The target is the ATP synthase epsilon chain from Rhodospirillales.

Target sequence: MLWPRASVWPKRRPERHGRAERSDHGMAAETILLEIVTPVRLMRSESVHLAVLPGESGNLGVLPRHAPLLSSLRPGTIDIHDERMKVVDQIFVEQGFVDVIPERCTVLAEVAIPMKDISRDYAEERLKRATDALMVAETFGARQGAERELRAAEAMTAAVDEYQKRQQG

Starting binder: MSKKKAQKAMKKYMRLLIKLIKNNASDEEKIKLYNEFEKDFNEFPEDEDVFETLEEFKRGLRGFFEFLLQ

The predicted pose of the binder on its target:
Amino acid sequence: MLWPRASVWPKRRPERHGRAERSDHGMAAETILLEIVTPVRLMRSESVHLAVLPGESGNLGVLPRHAPLLSSLRPGTIDIHDERMKVVDQIFVEQGFVDVIPERCTVLAEVAIPMKDISRDYAEERLKRATDALMVAETFGARQGAERELRAAEAMTAAVDEYQKRQQG
Amino acid sequence: MSKKKAQKAMKKYMRLLIKLIKNNASDEEKIKLYNEFEKDFNEFPEDEDVFETLEEFKRGLRGFFEFLLQ
Repeated sequence: MLWPRASVWPKRRPERHGRAERSDHGMAAETILLEIVTPVRLMRSESVHLAVLPGESGNLGVLPRHAPLLSSLRPGTIDIHDERMKVVDQIFVEQGFVDVIPERCTVLAEVAIPMKDISRDYAEERLKRATDALMVAETFGARQGAERELRAAEAMTAAVDEYQKRQQG
Repeated sequence: MSKKKAQKAMKKYMRLLIKLIKNNASDEEKIKLYNEFEKDFNEFPEDEDVFETLEEFKRGLRGFFEFLLQ
């Protein structure tokens, strides 16, 4: 595994889900340790059955015994699934990286906020500020920064939309 | 070759940074790691394939260090 932008998800292992669990002990679903680290603290440390990460080239599904991988993350949600593969938790991240080994998935993120803690008002205010900042950017550097913030704000707004729909169903 | 070396360095500094955060490291330790990070990454060759991904990685980690050293 040389570089995260290509082939980060092993597309040639379609039978990985389900069968590995059966061949090990046949009793309990296997888990992998998910750690989410921010500059402030270790935000999350728990064993999960599947984590789906917002990889730069597309969503990354991480299961137990996943091959080693280092990748950057785009702004978006980490979806945590239970043993029935239902999404039971979502954490919004931005400016992050993931380091995967077979036993552990570690996310380093500048921002990690559980979706339950993000209101639509906050997401909409952030989007407005990012849009306004882009309108008044006078230098190339200011414009690039505003565009990065706009992409994060757009991702957060989309994540809130999806989260609220999931809560209603 | 240089992609392999760059990726190995990226993993090294990511893991060291995580360790500092988990251990509530002092500002001196954070600054020392930041200086080592900048030194190592300034010595990487400017290969086009490595350069684009390396610059993205450098920007992300530099942001982490800046936030961490507030």

All structures here are computer models, and all effects on binding are predicted from them rather than measured.

Q: The starting binder is our first template. Its M14, in helix 1, rests against target F97, V98, D99 and L108, and its R15 forms a salt bridge with target D99. How does M14N with R15K look for binding?

A: Poor; predicted binding deteriorates sharply, and the template stays. The mutant has no reliable pose to inspect. Small, polar asparagine probably covers this largely nonpolar patch badly, though R15K may contribute.

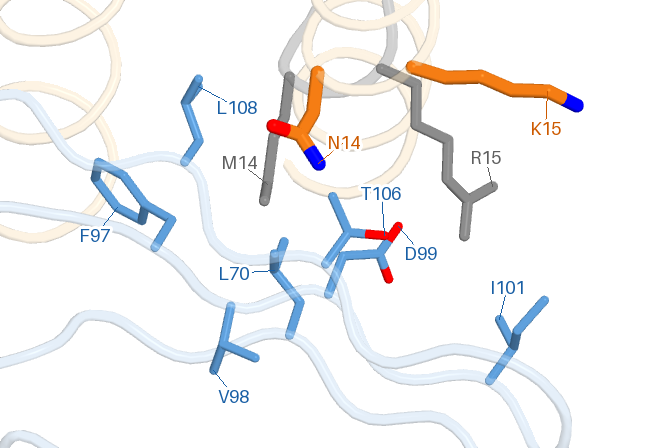
M14N and R15K near target F97, D99 and L108, with old side chains gray, new ones orange and target residues blue. These views use one predicted model apiece and draw its polar contacts as dashes; only those that persist from model to model count as bonds in the text.

Q: Binder R15 pairs with target D99, L17 touches target L108, and I18 meets target V37, T106 and L108. Binder E56, in helix 3, lies near the target's own E56. How should R15A, L17G, I18L and E56D together rank against the template?

A: Far below it in predicted binding, with no dependable placement. Alanine and glycine strip away side chains, and glycine may also loosen helix 1, but the four effects cannot be separated.

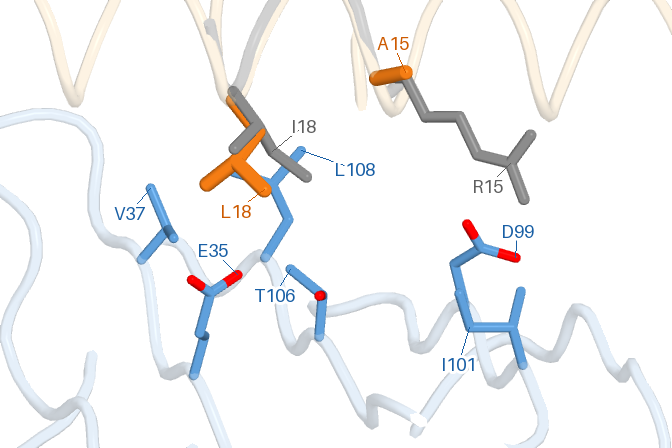
I18L and R15A overlaid on the template's pose, near target V37, D99 and T106.

Q: Binder M14 and F57 both touch target F97, I21 meets target V37, P39 and R41, and F64 lies against target P39 and L108 through E110. Is a mutant with M14L, I21N, F57Y and F64R expected to keep, gain or lose binding?

A: It is likely to lose binding. Its pose is uncertain, but putting asparagine and arginine at two hydrophobic contacts plausibly leaves polar groups without partners.

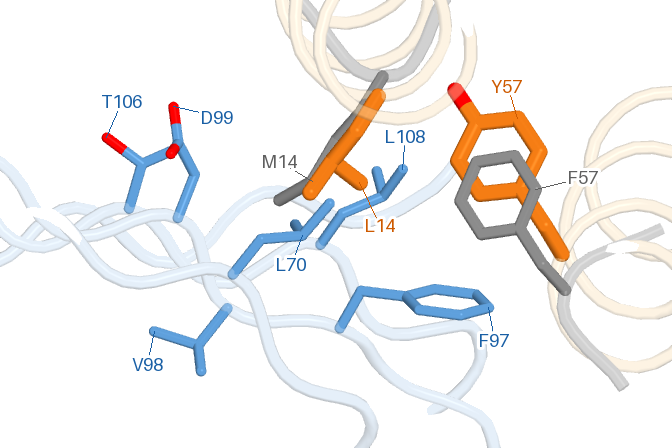
M14L and F57Y overlaid on the template's pose, near target L70, F97 and L108.

Q: Say we introduce R15K and E56F, altering the binder's bridge to target D99 and removing its negative charge near target E56. Gain, loss, or no real change?

A: A predicted loss, with no trustworthy pose to explain it. Any relief of charge repulsion is apparently outweighed, whether by the bulky ring or by lysine's different hydrogen-bonding geometry.

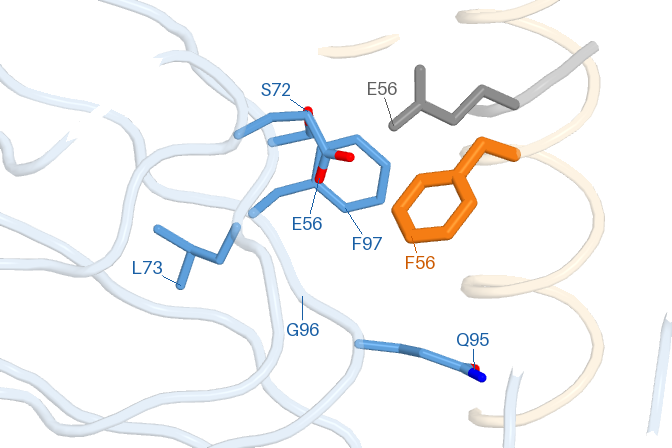
Binder E56F near target E56, S72, Q95 and F97.

Q: Binder L17 leans on target L108, and binder E56 faces a like charge. Is L17D with E56D an upgrade?

A: No, a predicted downgrade, and the model cannot place it reliably. Aspartate at binder position 17 probably suits its nonpolar neighbour poorly, and aspartate generally favors helices less than either original residue.

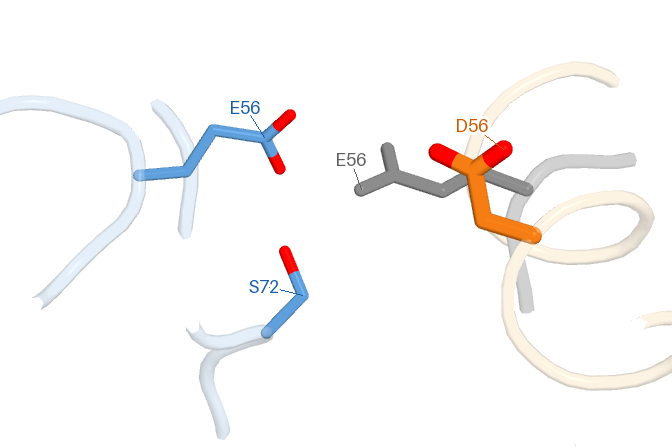
Binder E56D overlaid on the template's pose, near target E56 and S72.

Q: Binder E38, in helix 2, makes no lasting target contact, while G60, in helix 3, only grazes target Q95, F97 and E110. How does E38D with G60V look for binding?

A: Promising: predicted binding improves greatly, and this mutant becomes the template. V60 settles against target Q95, while D38 stays out of contact. Binder Q7, E56 and F64 gain contacts with target L70, F97 and T38 respectively, although R15 loses its salt bridge. Valine probably fills a gap and steadies the helix, but it is not tested alone.

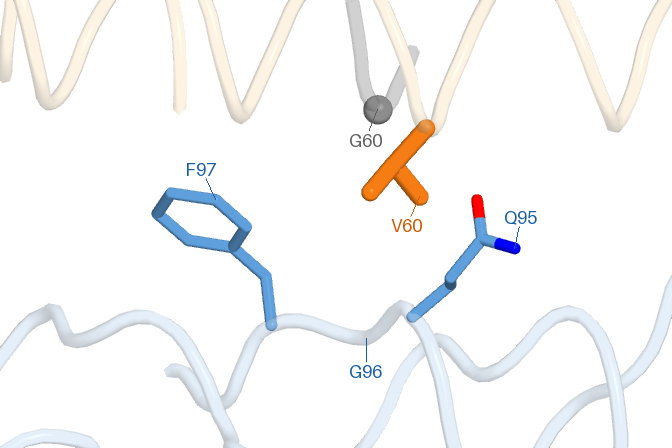
G60V beside target Q95, G96 and F97.

Q: In helix 1, binder M10 touches target L70 and L17 touches target L108. How should the M10F, L17Q mutant rank against the template?

A: Far below it in the prediction, without a credible pose. The rigid ring may fit less well than flexible methionine, or glutamine may be too polar for its surroundings.

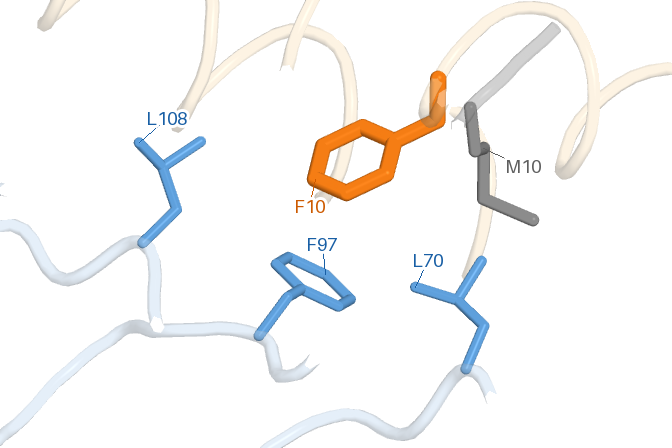
M10F near target L70, F97 and L108.

Q: Binder M14 now contacts target F97, D99 and L108, and I18 contacts target V37 and L108. Should we expect M14F with I18V to keep, gain or lose binding?

A: It is likely to gain binding, and both mutations enter the template. F14 keeps methionine's contacts and adds target L70, V98 and T106, while V18 sits on target T106 and L108. Binder R15 takes over the bridge to target D99 from K11, and Q7 and K11 ease away from target L70. The broad ring seems to cover the target's strands better, perhaps with the smaller valine making room.

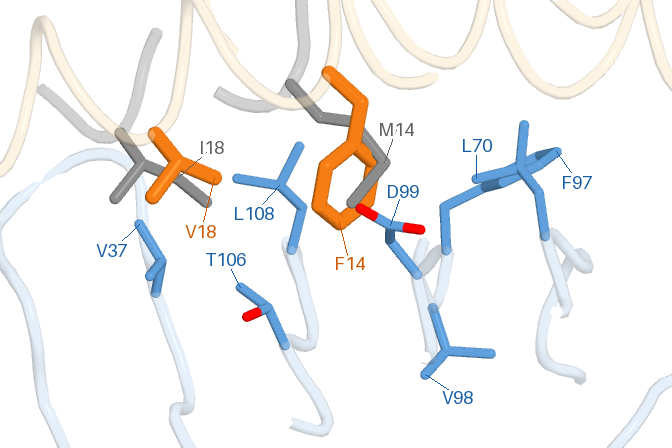
M14F and I18V against target V37, F97, T106 and L108.

Q: Binder F14 spans the target's strands, I21 meets target V37 and R41, G63 skims target E110, and F64 nestles among target T38, P39 and L108 through E110. Say we make F14R, I21F, G63L and F64M. Gain, loss, or no real change?

A: A large predicted loss, with no clear binding arrangement. Giving up two well-packed rings, one of them for a charged side chain, is a plausible cause.

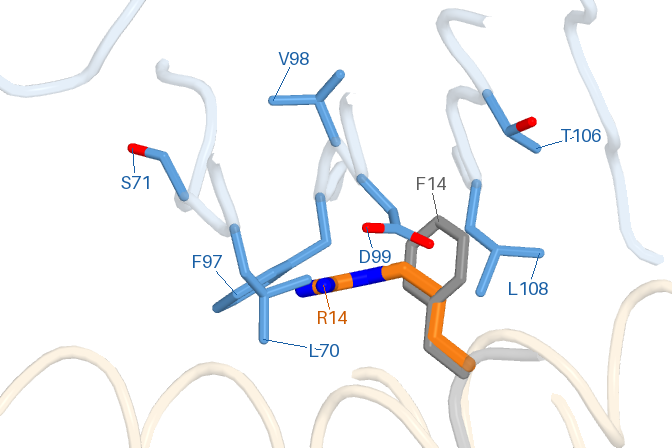
F14R overlaid on the template's pose, near target F97, D99 and L108.

Q: Binder K11 brushes target L70, F14 covers the patch around target F97 and L108, I21 meets target V37 and R41, and R59 lies against the like-charged target R148. Is the combination K11S, F14N, I21F and R59Y an upgrade?

A: No, a severe predicted downgrade. S11 and N14 both hydrogen-bond to target D99, F21 adds target P39, and Y59 meets target E110. However, N14 retains packing only with target L108, and binder R15 loses its bridge. The new hydrogen bonds probably cannot repay the lost nonpolar coverage.

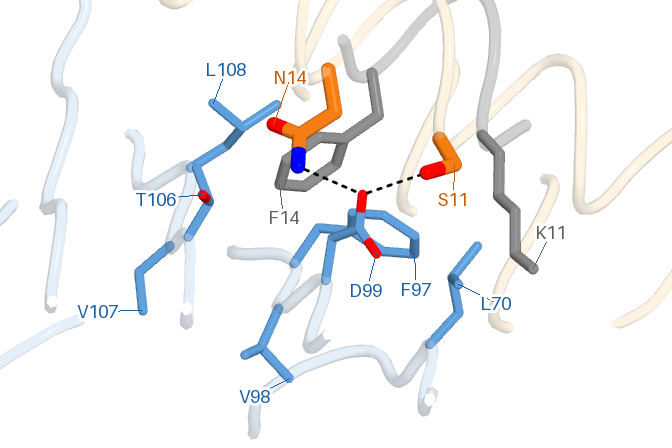
F14N and K11S near target L70, D99 and L108.

Q: Binder F57 rests on target F97, and R59 adjoins target R148. How does F57K with R59H look for binding?

A: Poor; computed binding falls steeply. K57 hydrogen-bonds to the backbone of target L70 and touches target S71 and F97, while H59 finds no steady partner. Binder F14, V18 and T53 lose contact with target V98, L108 and F97 respectively. Lysine may be a poor substitute in an aromatic cluster, though R59H could share the blame.

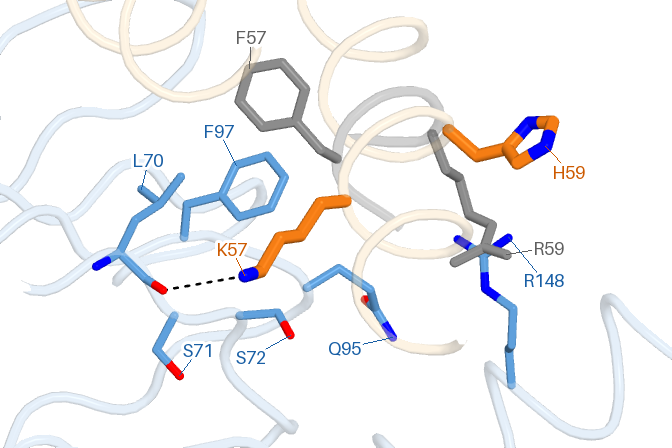
F57K and R59H near target L70, S71, F97 and R148.

Q: Binder K11 and G63 lightly touch target L70 and E110 respectively, T53 contacts target F97, and N23 has no regular target partner. How should K11L, N23E, T53I and G63V together rank against the template?

A: Above it in predicted binding, so all four carry forward. L11 lies against target L70 and D99, I53 against target F97, and V63 against target E110, while E23 stays unengaged. Binder V18 also reaches target V37, and R59 forms a salt bridge with target E110. Extra nonpolar packing around the edge probably helps, but no single mutation can claim the gain.

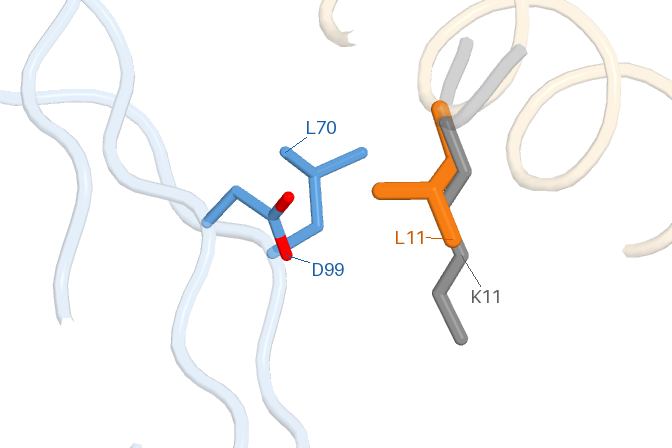
K11L beside target L70 and D99.

Q: Binder L11 meets target L70 and D99, F14 and I53 share target F97, and L61 just reaches target L108. Is a mutant with L11R, F14Y, I53V and L61K expected to keep, gain or lose binding?

A: It is likely to lose a great deal. The pose shifts, and Y14 hydrogen-bonds to the target backbone at F97, T106 and L108. R11 still touches target L70, but V53 and K61 hold no steady contact, and binder F57 leaves target F97. Accommodating the tyrosine hydroxyl may displace the binder, as may the two new charges.

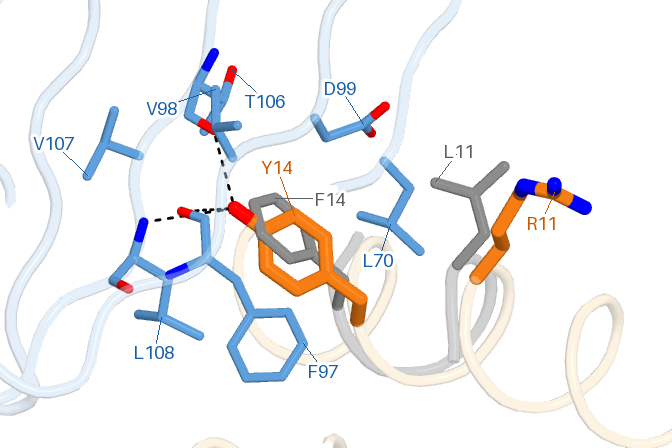
F14Y and L11R near target L70, F97, T106 and L108.

Q: Binder L17 touches target L108, and F67, near the end of helix 3, touches target P39 and V40. Say we build in L17V and F67E. Gain, loss, or no real change?

A: No real change is predicted, and the template stays. V17 loses its target contact, and E67 keeps only target P39. The lost contacts appear dispensable, so any earlier harm from glycine, aspartate or glutamine at binder position 17 may reflect lost hydrophobic character more than that particular contact.

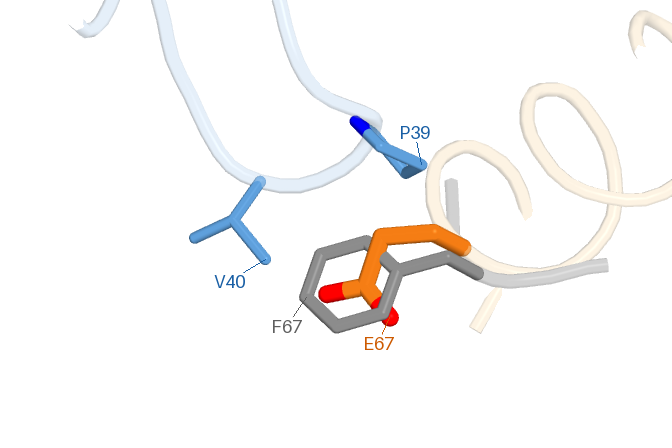
F67E beside target P39 and V40.

Q: Binder F64 sits among target V37, T38, P39, L108 and A109, while L68 hardly reaches target P39. Is F64M with L68F an upgrade?

A: No, a downgrade in modelled binding. M64 touches target P39, L108, A109 and E110 but misses V37 and T38, and F68 remains marginal. Binder R59 also loses its salt bridge. Methionine probably fills this site less fully than the flat ring does.

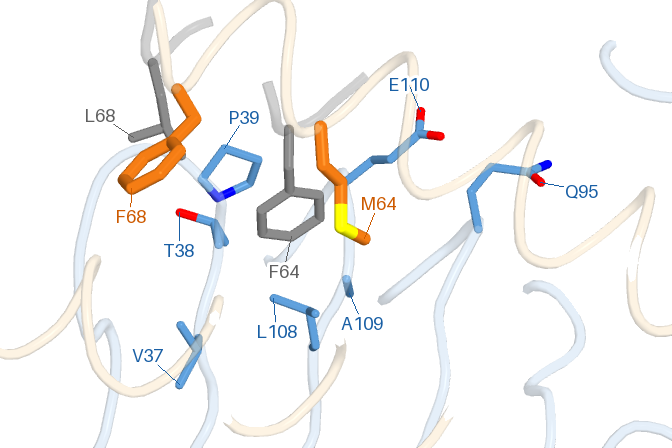
F64M and L68F near target V37, T38, P39 and L108.

Q: Binder E56 leans on target F97, and F64 occupies the site between target P39 and L108. How does E56A with F64W look for binding?

A: Poor; predicted binding drops heavily, and no convincing pose emerges. Tryptophan may be too large for the site, while alanine probably gives up useful packing.

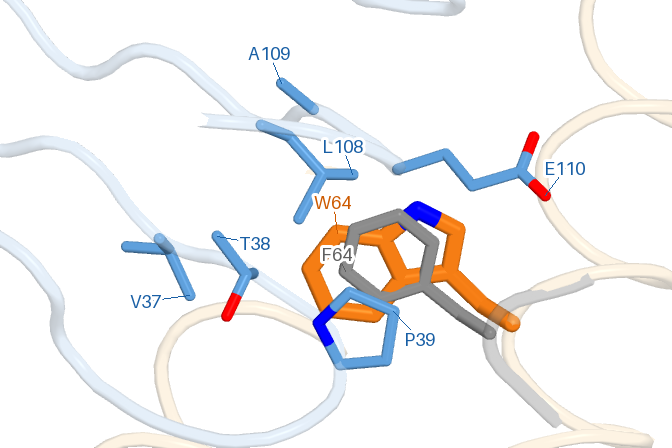
F64W among target V37, P39, L108 and A109.

Q: Binder L11 contacts target L70 and D99, loop residues E43 and P45 have no steady target contacts, and L68 grazes target P39. How should L11Q, E43P, P45L and L68M together rank against the template?

A: Below it in predicted binding. Q11 only brushes leucine's former partners, M68 still grazes target P39, and the loop residues remain unengaged. Weaker packing at binder position 11 is the visible candidate, though moving a proline could also reshape the loop.

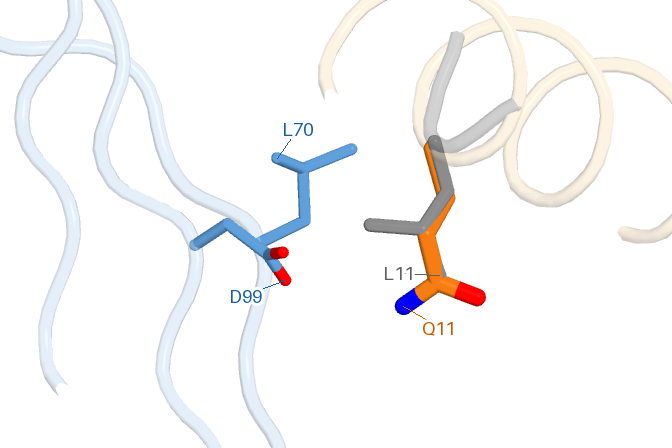
L11Q beside target L70 and D99.

The best design carries K11L, M14F, I18V, N23E, E38D, T53I, G60V and G63V. It is predicted to bind far better than the starting binder, through a confidently modelled interface.

Final binder: MSKKKAQKAMLKYFRLLVKLIKENASDEEKIKLYNEFDKDFNEFPEDEDVFEILEEFKRVLRVFFEFLLQ

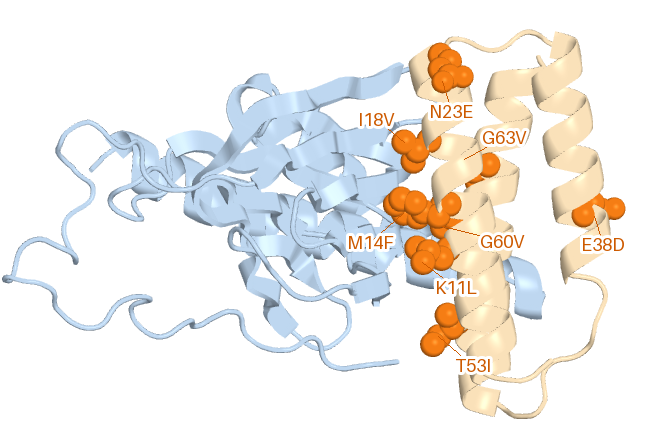
The final complex, with the target pale blue, the binder pale orange and side chains that differ from the start as orange spheres.

The predictions favor a continuous nonpolar face on binder helices 1 and 3, laid across the target's strands. Phenylalanine is favored at three binder positions: 14, over target F97 through D99, T106 and L108; 57, against target F97; and 64, between target P39 and L108. Around these rings they favor aliphatic side chains, with L11 on target L70, V18 and I21 on target V37, I53 on target F97, V60 on target Q95 and V63 on target E110. Binder R15, K22 and R59 add salt bridges to target D99, E35 and E110 respectively, although the first can be lost in a mutant that improves overall. Binder positions 17 and 67 tolerate valine and glutamate respectively.

Because every mutant combines mutations, these preferences are inferences. With that caution, the predictions argue against polar or charged replacements at binder positions 11, 14, 17 and 57, against methionine, arginine or tryptophan at 64, and against trading broad nonpolar contact for new hydrogen bonds.